# Mutating a minibinder against RNA-binding protein S4

The target is RNA-binding protein S4 from Bacillaceae, possibly a single domain of it.

Target sequence: MHIYQHFRPEEKEFIDTVIRWKEEVANQYAPKLTDFLHPRERQIVEAIIGSQSEVLVSFEGLLPDAERKRCLIYPDYFQPKIEDFDLALLEVEYPRKFITLEHRQILGALMSLGIRREKYGDILLSDDRIQLIAANELKSYITLQFTEVGKSQIELIEKNRKEIIQPNEEWSEYQTTVSSLRLDVMLSTLLKISRNKAQAYITTNKVKVNWREEDRVSFICEPGDMISVRGKGRLKIFSLDGQTRREKWKVTAGLLN

Starting binder sequence: ESEYLKKLSPKDRFIMKFILSLYYDDGFSESQIKDFIYDNREKYDISFDDMFSTFKKIVKERD

Backbone model:
């Protein structure tokens, strides 16, 4: 079982699935489209399938920075087009002058319909507009059934993919100073926990930097880094705003709402 | 599969698996999970206390 040495035990079932997908595409010489994969699943797909010319991989989520994307696994004769990813863009029509809807309410409504998380991609919020990316095969079902969020009546309207909105990430931004750009110092400062506790999170595999697990407490953070800490949510380092007279770094960071 | 999951009804098990995906895969904080369960408790006719307690037991078991 050498292939599993580079992955966590809980990932075995997905790894086996990816191996099966690779074999199916190679044997059938025909493309396969997956459900929506989150970033770690996409990293696993890339690691297992790799850059072999026999079987290729492409991802699409309608935005370049989409968190959840469908994967097309295909033989080298196939040239994927965006239409091959079978994605639908749906906008939520609701009485936005009278109510506000939040991301978790949209997720809850989808959950209440029994729709598995992998059947839809990102939920995009920008100002008072809300869009959902879904597998095209679910478009009719969702449009008919997804008529209520919380206690509010809503309607889903299909949009052309070119009408996609750019989400406003709702970061609780703040400025602070750190004595070092080390991951343990950064987490200690940003989460307001002891350095020892920050180190414990890192060494017990509860921290990801840019979707990859990081177990080195001395990892040097950079602007643009997104850091997720299990149970604490997501942090982003937006900028380094210079140094103080004591040679500490001024940092603009955020906590994702 | 956790014994806490096995004790749940099929409906509650689906809900709990969805919640666990938000926590582990989407990176929701514990506070965000708490809010999610609370806001959706009426729609799913579930006990907030039971579901959140079960969530915490599963997370602790996996730690």
């Amino acid at each position: 079982m050498h292939i599993y040495q580079h992955f966590r035990p809980e990932e075995k079932e997905f790894i086996d699935t990816v191996i099966r997908w690779k074999e199916e595409v190679a044997n059938q010489y025909a493309p396969k489209l997956t459900d929506f994969l989150h970033p770690r699943e996409r990293q696993i797909v890339e690691a297992i399938i790799g850059s072999q010319s026999e079987v290729l991989v492409s991802f699409e989520g309608l935005l370049p920075d989409a968190e959840r994307k469908r994967c097309l696994i295909y033989p080298d004769y196939f040239q994927p087009k965006i239409e091959d990813f079978d994605l639908a863009l749906l906008e939520v029509e609701y009485p936005r002058k009278f109510i506000t809807l939040e991301h978790r309410q949209i997720l809850g409504a989808l959950m209440s319909l029994g729709i598995r998380r992998e059947k839809y991609g990102d939920i995009l919020l920008s100002d008072d507009r809300i869009q959902l990316i879904a597998a095209n095969e679910l478009k009719s079902y969702i449009t008919l059934q997804f008529t209520e969020v919380g206690k509010s009546q809503i309607e889903l309207i299909e949009k052309n993919r070119k009408e996609i909105i750019q989400p406003n990430e709702e970061w609780s931004e703040y400025q602070t100073t750190v004595s070092s750009l080390r991951l343990d110092v950064m987490l200690s400062t940003l989460l307001k926990i002891s350095r020892n506790k920050a180190q414990a999170y890192i060494t017990t595999n509860k921290v990801k930097v840019n979707w990859r697990e990081e177990d080195r407490v001395s990892f040097i953070c950079e602007p643009g880094d997104m850091i997720s800490v299990r149970g604490k949510g997501r942090l982003k380092i937006f900028s380094l705003d210079g140094q103080t007279r004591r040679e500490k770094w001024k940092v603009t960071a955020g906590l994702l709402n | 599969e956790s014994e806490y999951l096995k004790k749940l009804s099929p409906k509650d098990r689906f809900i709990m698996k969805f919640i666990l995906s938000l926590y582990y895969d989407d990176g929701f904080s514990e506070s965000q999970i708490k809010d999610f369960i609370y806001d959706n408790r009426e729609k799913y006719d579930i006990s907030f206390d039971d579901m959140f307690s079960t969530f915490k037991k599963i997370v602790k078991e996996r730690d």

All structures and binding effects described here are computed predictions, not experimental measurements.

## Step 1: F18H

The starting binder is the current lead. Its F18, in helix 2, rests against the target's L107, M111, R117 and Y120. What happens if this ring becomes a histidine?

Prediction: The mutation is severely harmful and is dropped. No reliable bound structure emerges. Histidine is smaller and more polar than phenylalanine, so it probably makes a poor partner for the target's leucine and methionine.

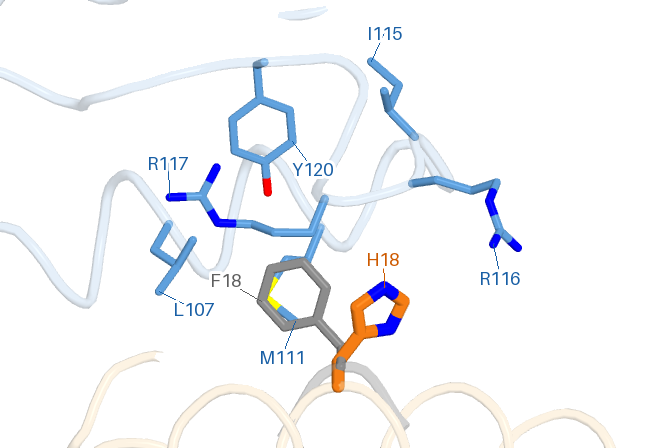
F18H, with the old side chain in gray, the new one in orange and target residues, including L107, M111, R117 and Y120, in blue. Dashes in these pictures mark polar contacts in a single prediction; some don't hold up in repeat predictions, and the text doesn't count them.

## Step 2: F18R + Y23F

Now F18 becomes arginine, while binder Y23, which meets the target's R230 and G231 from helix 2, loses its hydroxyl. How does the pair fare?

Prediction: It is very harmful, and the binder cannot be placed with confidence. The current lead stays. A positive charge between hydrophobic side chains and the target's R117 is a plausible cause, although the effect of Y23F cannot be separated out.

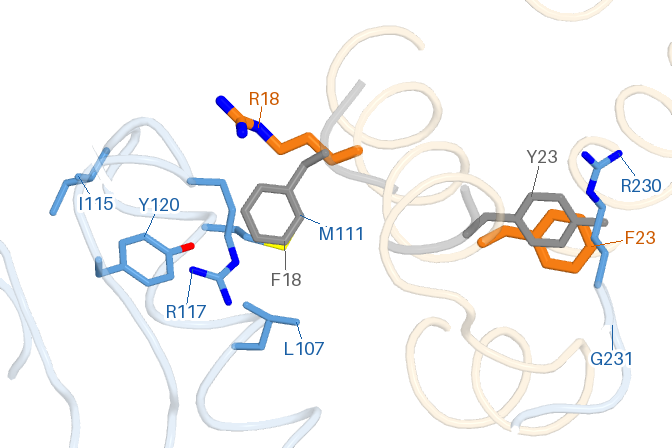
F18R + Y23F, with target residues including L107, M111, R117, R230 and G231.

## Step 3: F14Y

Binder F14, also in helix 2, lies on the target's M111 and G114. What does adding a hydroxyl do?

Prediction: The addition is harmless but brings no advantage, so F14 stays. Tyrosine keeps both contacts and forms hydrogen bonds to the backbone of the target's M111 and I115. These may only repay the cost of taking the hydroxyl out of water.

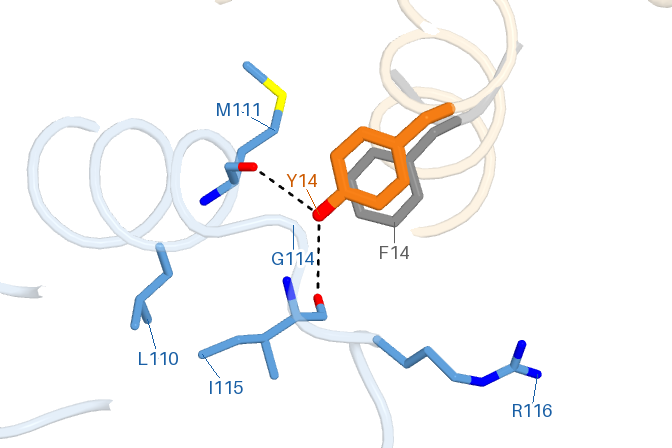
F14Y beside the target's M111, G114 and I115.

## Step 4: D25Y

D25 in binder helix 2 touches H38 in a target loop. Does it matter if a large aromatic side chain replaces this small acid?

Prediction: The swap is harmless, and the current lead is unchanged. Y25 still touches H38, and elsewhere binder N40 comes against the target's M111. That such different residues do about equally well suggests a permissive position.

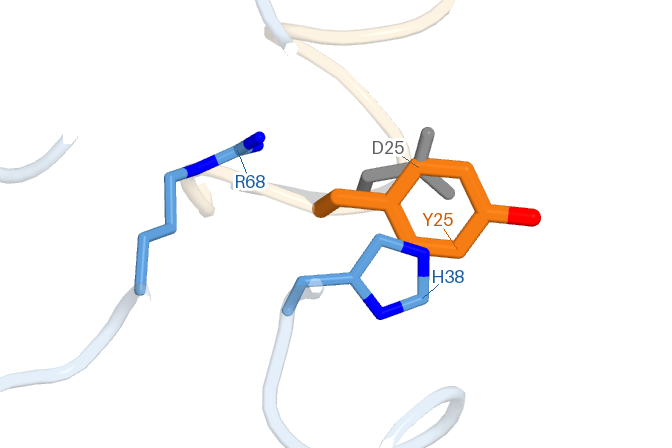
D25Y with the target's H38 and R68.

## Step 5: D26E

Binder D26, in helix 2, forms salt bridges with the target's R68 and R117 and a backbone hydrogen bond to R234, while sitting near the like-charged E67. What comes of lengthening it to glutamate?

Prediction: The extra length is harmless, though it is not adopted. E26 preserves these interactions, remains near E67 and adds packing against R68. The flexible arginines can probably accommodate either acid.

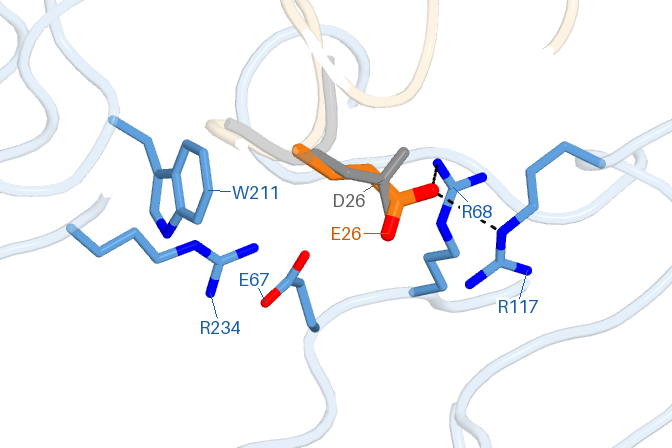
D26E among the target's E67, R68, R117 and R234.

## Step 6: F18M + D26S

Methionine replaces the binder ring that lies on the target's L107 and M111, and serine replaces the acid paired with R68 and R117. What is the combined effect?

Prediction: Together they are strongly harmful and are discarded. No dependable complex is obtained. Methionine may fail to fill the space of a flat ring, and serine cannot form salt bridges, but either mutation or both could be responsible.

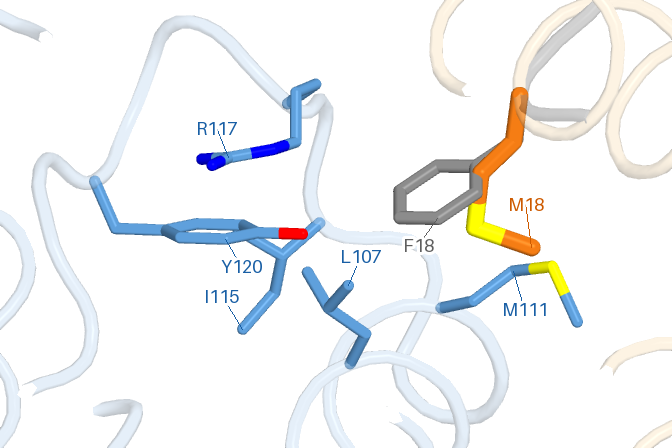
F18M, overlaid on the earlier design's pose, with the target's L107, M111, R117 and Y120.

## Step 7: E30S

E30 in binder helix 3 shares a backbone-to-backbone hydrogen bond with the target's G231. How does serine do here?

Prediction: Serine is harmless, with no gain to carry forward. The bond to G231 persists, presumably because it needs only main-chain atoms, which serine supplies just as well.

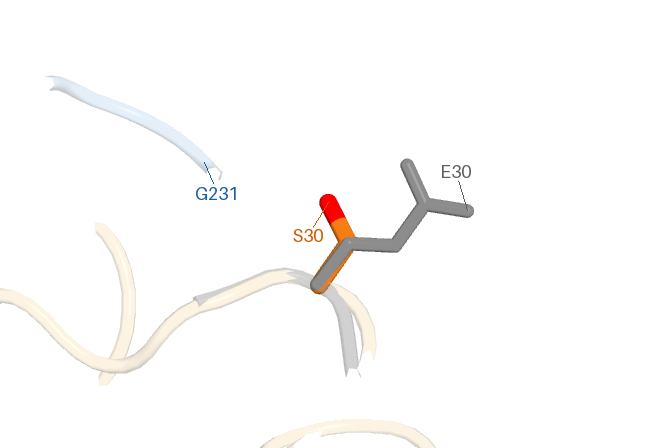
E30S next to the target's G231.

## Step 8: S21E

Binder S21, in helix 2, only grazes the target's R68 and R117. What does a glutamate do near these arginines?

Prediction: The mutation is harmless and no more, so S21 remains. E21 makes no salt bridge and instead lies close to the target's negatively charged E118, which may offset any attraction to the arginines.

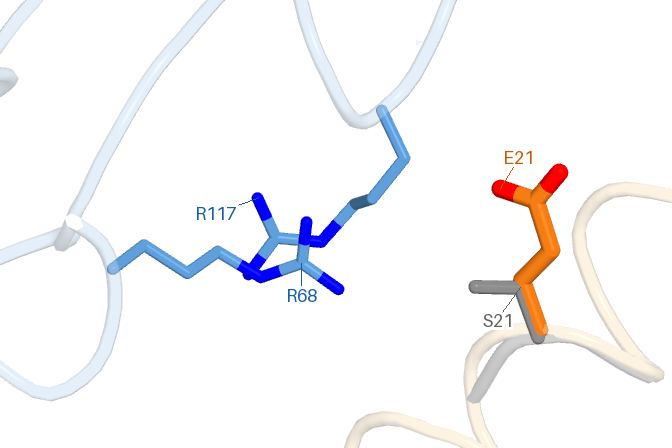
S21E with the target's R68 and R117.

## Step 9: S29Y + F36E

S29, in a binder loop, touches the target's K232. F36, in binder helix 3, covers the target's R104, L107, G108 and M111. What if they become tyrosine and glutamate, respectively?

Prediction: This pair is highly harmful and is set aside, with no trustworthy bound arrangement to inspect. The likelier cause is F36E, which puts a charge on a largely nonpolar helix face, though the bulk of Y29 could also contribute.

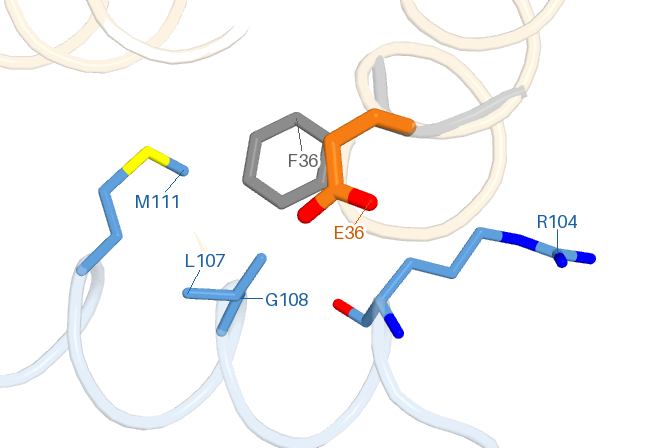
F36E, overlaid on the earlier design's pose, with the target's R104, L107, G108 and M111.

## Step 10: F14L + S29N

Binder F14, on the target's M111 and G114, becomes leucine, and binder S29, beside the target's K232, becomes asparagine. Where does that leave the design?

Prediction: The combination is harmful, and the current lead stands. L14 touches G114 and R116 but not M111, while N29 touches G231 and K232. Binder D25 gains a backbone hydrogen bond to the target's R234, but F18 loses Y120 and E30 loses its bond to G231. Poorer coverage of M111 or a shifted binder loop could explain the result.

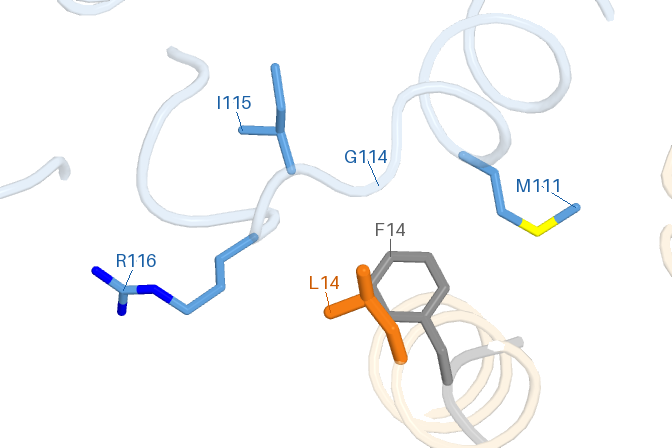
F14L with the target's M111, G114, I115 and R116.

## Step 11: Y24F + D39E

Y24 in binder helix 2 leans on the target's R230, and D39 in helix 3 forms a salt bridge with the target's R104. What follows from removing the hydroxyl of one and lengthening the other?

Prediction: The pair is helpful, and both mutations enter the current lead. F24 stays on R230, E39 keeps the salt bridge while also packing against R104, and binder N40 reaches the target's M111. A less polar ring or a longer acid may fit better, but this step cannot say which matters.

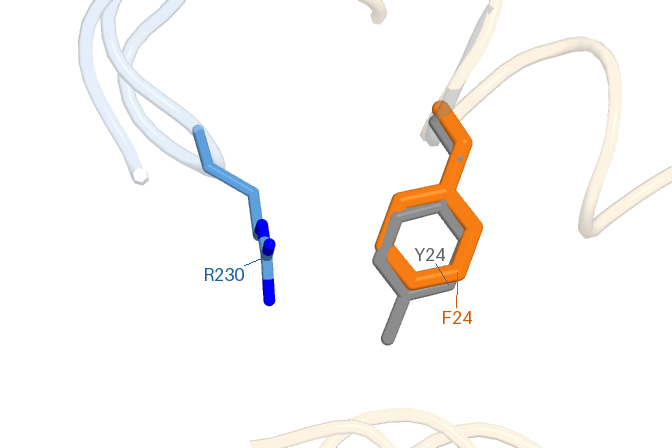
Y24F beside the target's R230.

## Step 12: Y44V

In the current lead, loop residue Y44 sits against the target's M111 and S112 and hydrogen-bonds to their backbone. How does the much smaller valine compare?

Prediction: Valine is helpful and joins the current lead. V44 makes no lasting contact with the target, so the contacts do not explain the gain. Perhaps accommodating tyrosine strains the binder's loop.

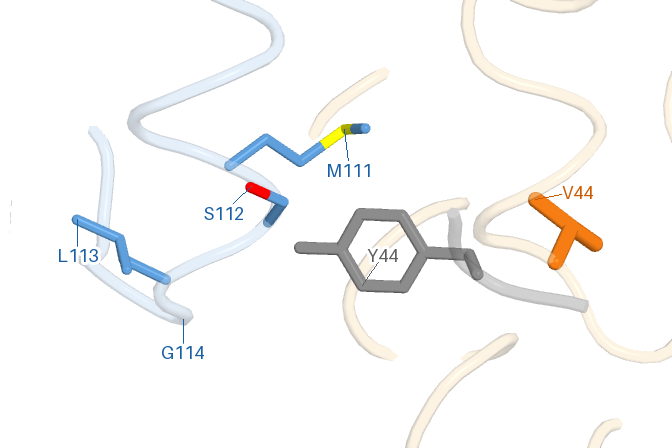
Y44V with the target's M111, S112, L113 and G114.

## Step 13: K7A + E39D

K7, in binder helix 1, has no stable target contact and becomes alanine. E39, which packs and pairs with the target's R104, returns to aspartate. Does the balance shift?

Prediction: The two mutations are harmless, and the current lead keeps K7 and E39. A7 also stays off the target, and D39 retains the salt bridge without the packing. This hints that Y24F mattered more in step 11, although K7A and the presence of V44 cloud the comparison.

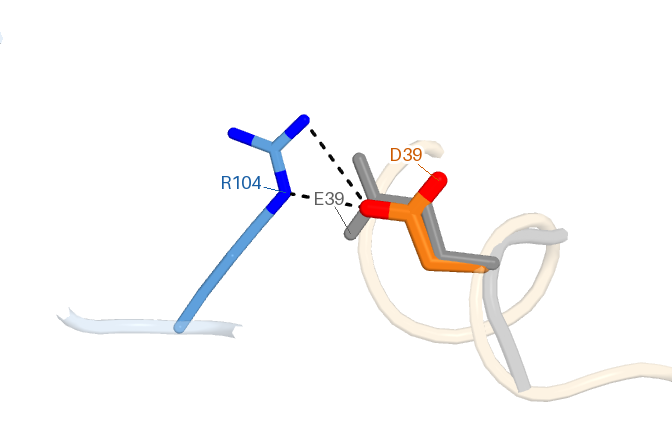
E39D beside the target's R104.

## Step 14: R62M

R62 in binder helix 4 lies near the target's R230, another positive charge. What is the effect of an uncharged methionine?

Prediction: It is harmless, but earns no place in the current lead. The like-charge pairing disappears, and M62 finds no steady partner. Water may already screen much of that repulsion.

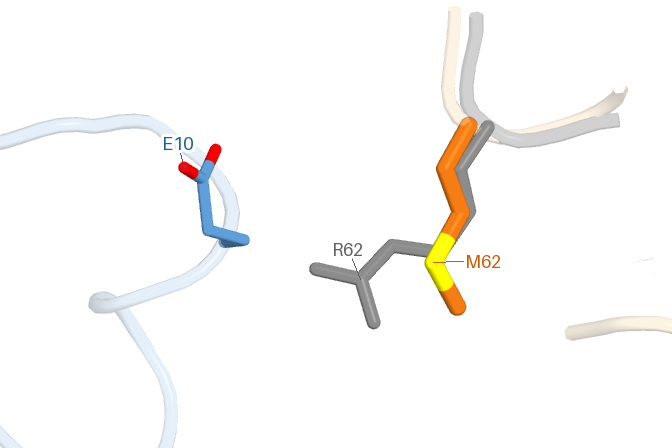
R62M with the target's E10.

## Step 15: K43N

K43, in helix 3 of the current lead, rests on the target's S112. What does a shorter, neutral asparagine do there?

Prediction: The mutation is helpful and is kept. N43 hydrogen-bonds to S112. Elsewhere, binder S21 gains a hydrogen bond to the target's R117, while F18 loses touch with Y120. A short amide plausibly suits the small serine better than a long, flexible lysine does.

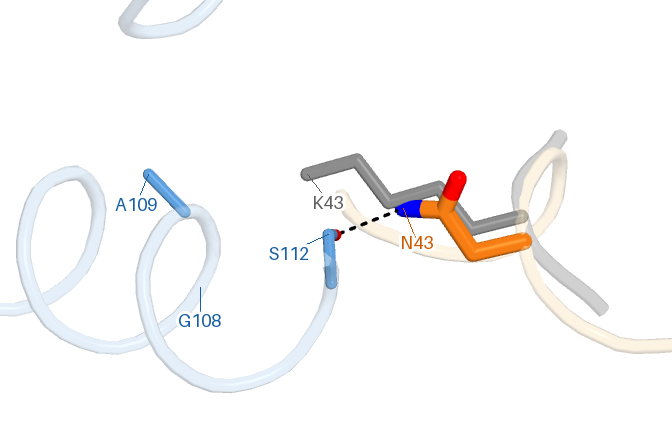
K43N with the target's G108, A109 and S112.

## The final design: Y24F + D39E + K43N + Y44V

The best design overall carries these four mutations. It is predicted to be far better than the starting binder, and its interface is modelled with confidence.

Final binder sequence: ESEYLKKLSPKDRFIMKFILSLYFDDGFSESQIKDFIYENRENVDISFDDMFSTFKKIVKERD

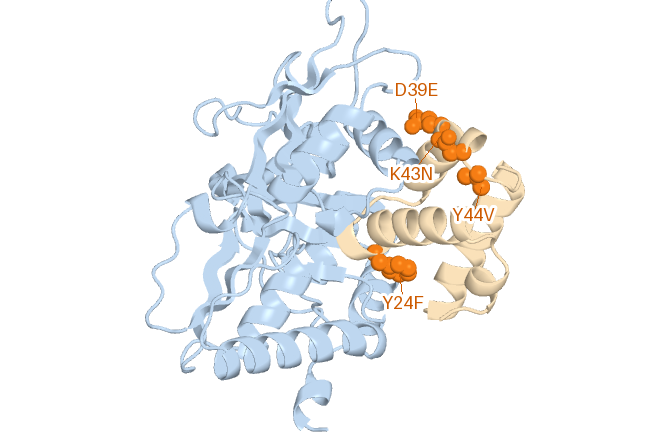
The whole final complex, with the target in pale blue, the binder in pale orange and the side chains that differ from the start as orange spheres.

## What does this target want from a binder?

The predictions favor hydrophobic cover for the target helix bearing L107 and M111, supplied by binder F14, I15, F18 and F36. Phenylalanine is the safest choice at 18 and 36, and either phenylalanine or tyrosine serves at 14.

Around that patch, they favor an acid of either length at binder position 26, facing the target's R68 and R117, and at 39, facing R104. Small polar residues at 21 and 43 hydrogen-bond to the target's R117 and S112, and valine is preferred to tyrosine at 44. Along the target's R230 to K232, the modelled binder offers aromatic rings at 23 and 24, a serine at 29, a backbone hydrogen bond from 30 and a salt bridge from D63.

The predictions argue against polar or charged residues on the hydrophobic patch. Giving up the ring at 14 or the acid at 26 also looks risky, although each is tested only alongside another mutation. Extra contacts alone, such as those from Y14 or E26, need not improve predicted binding.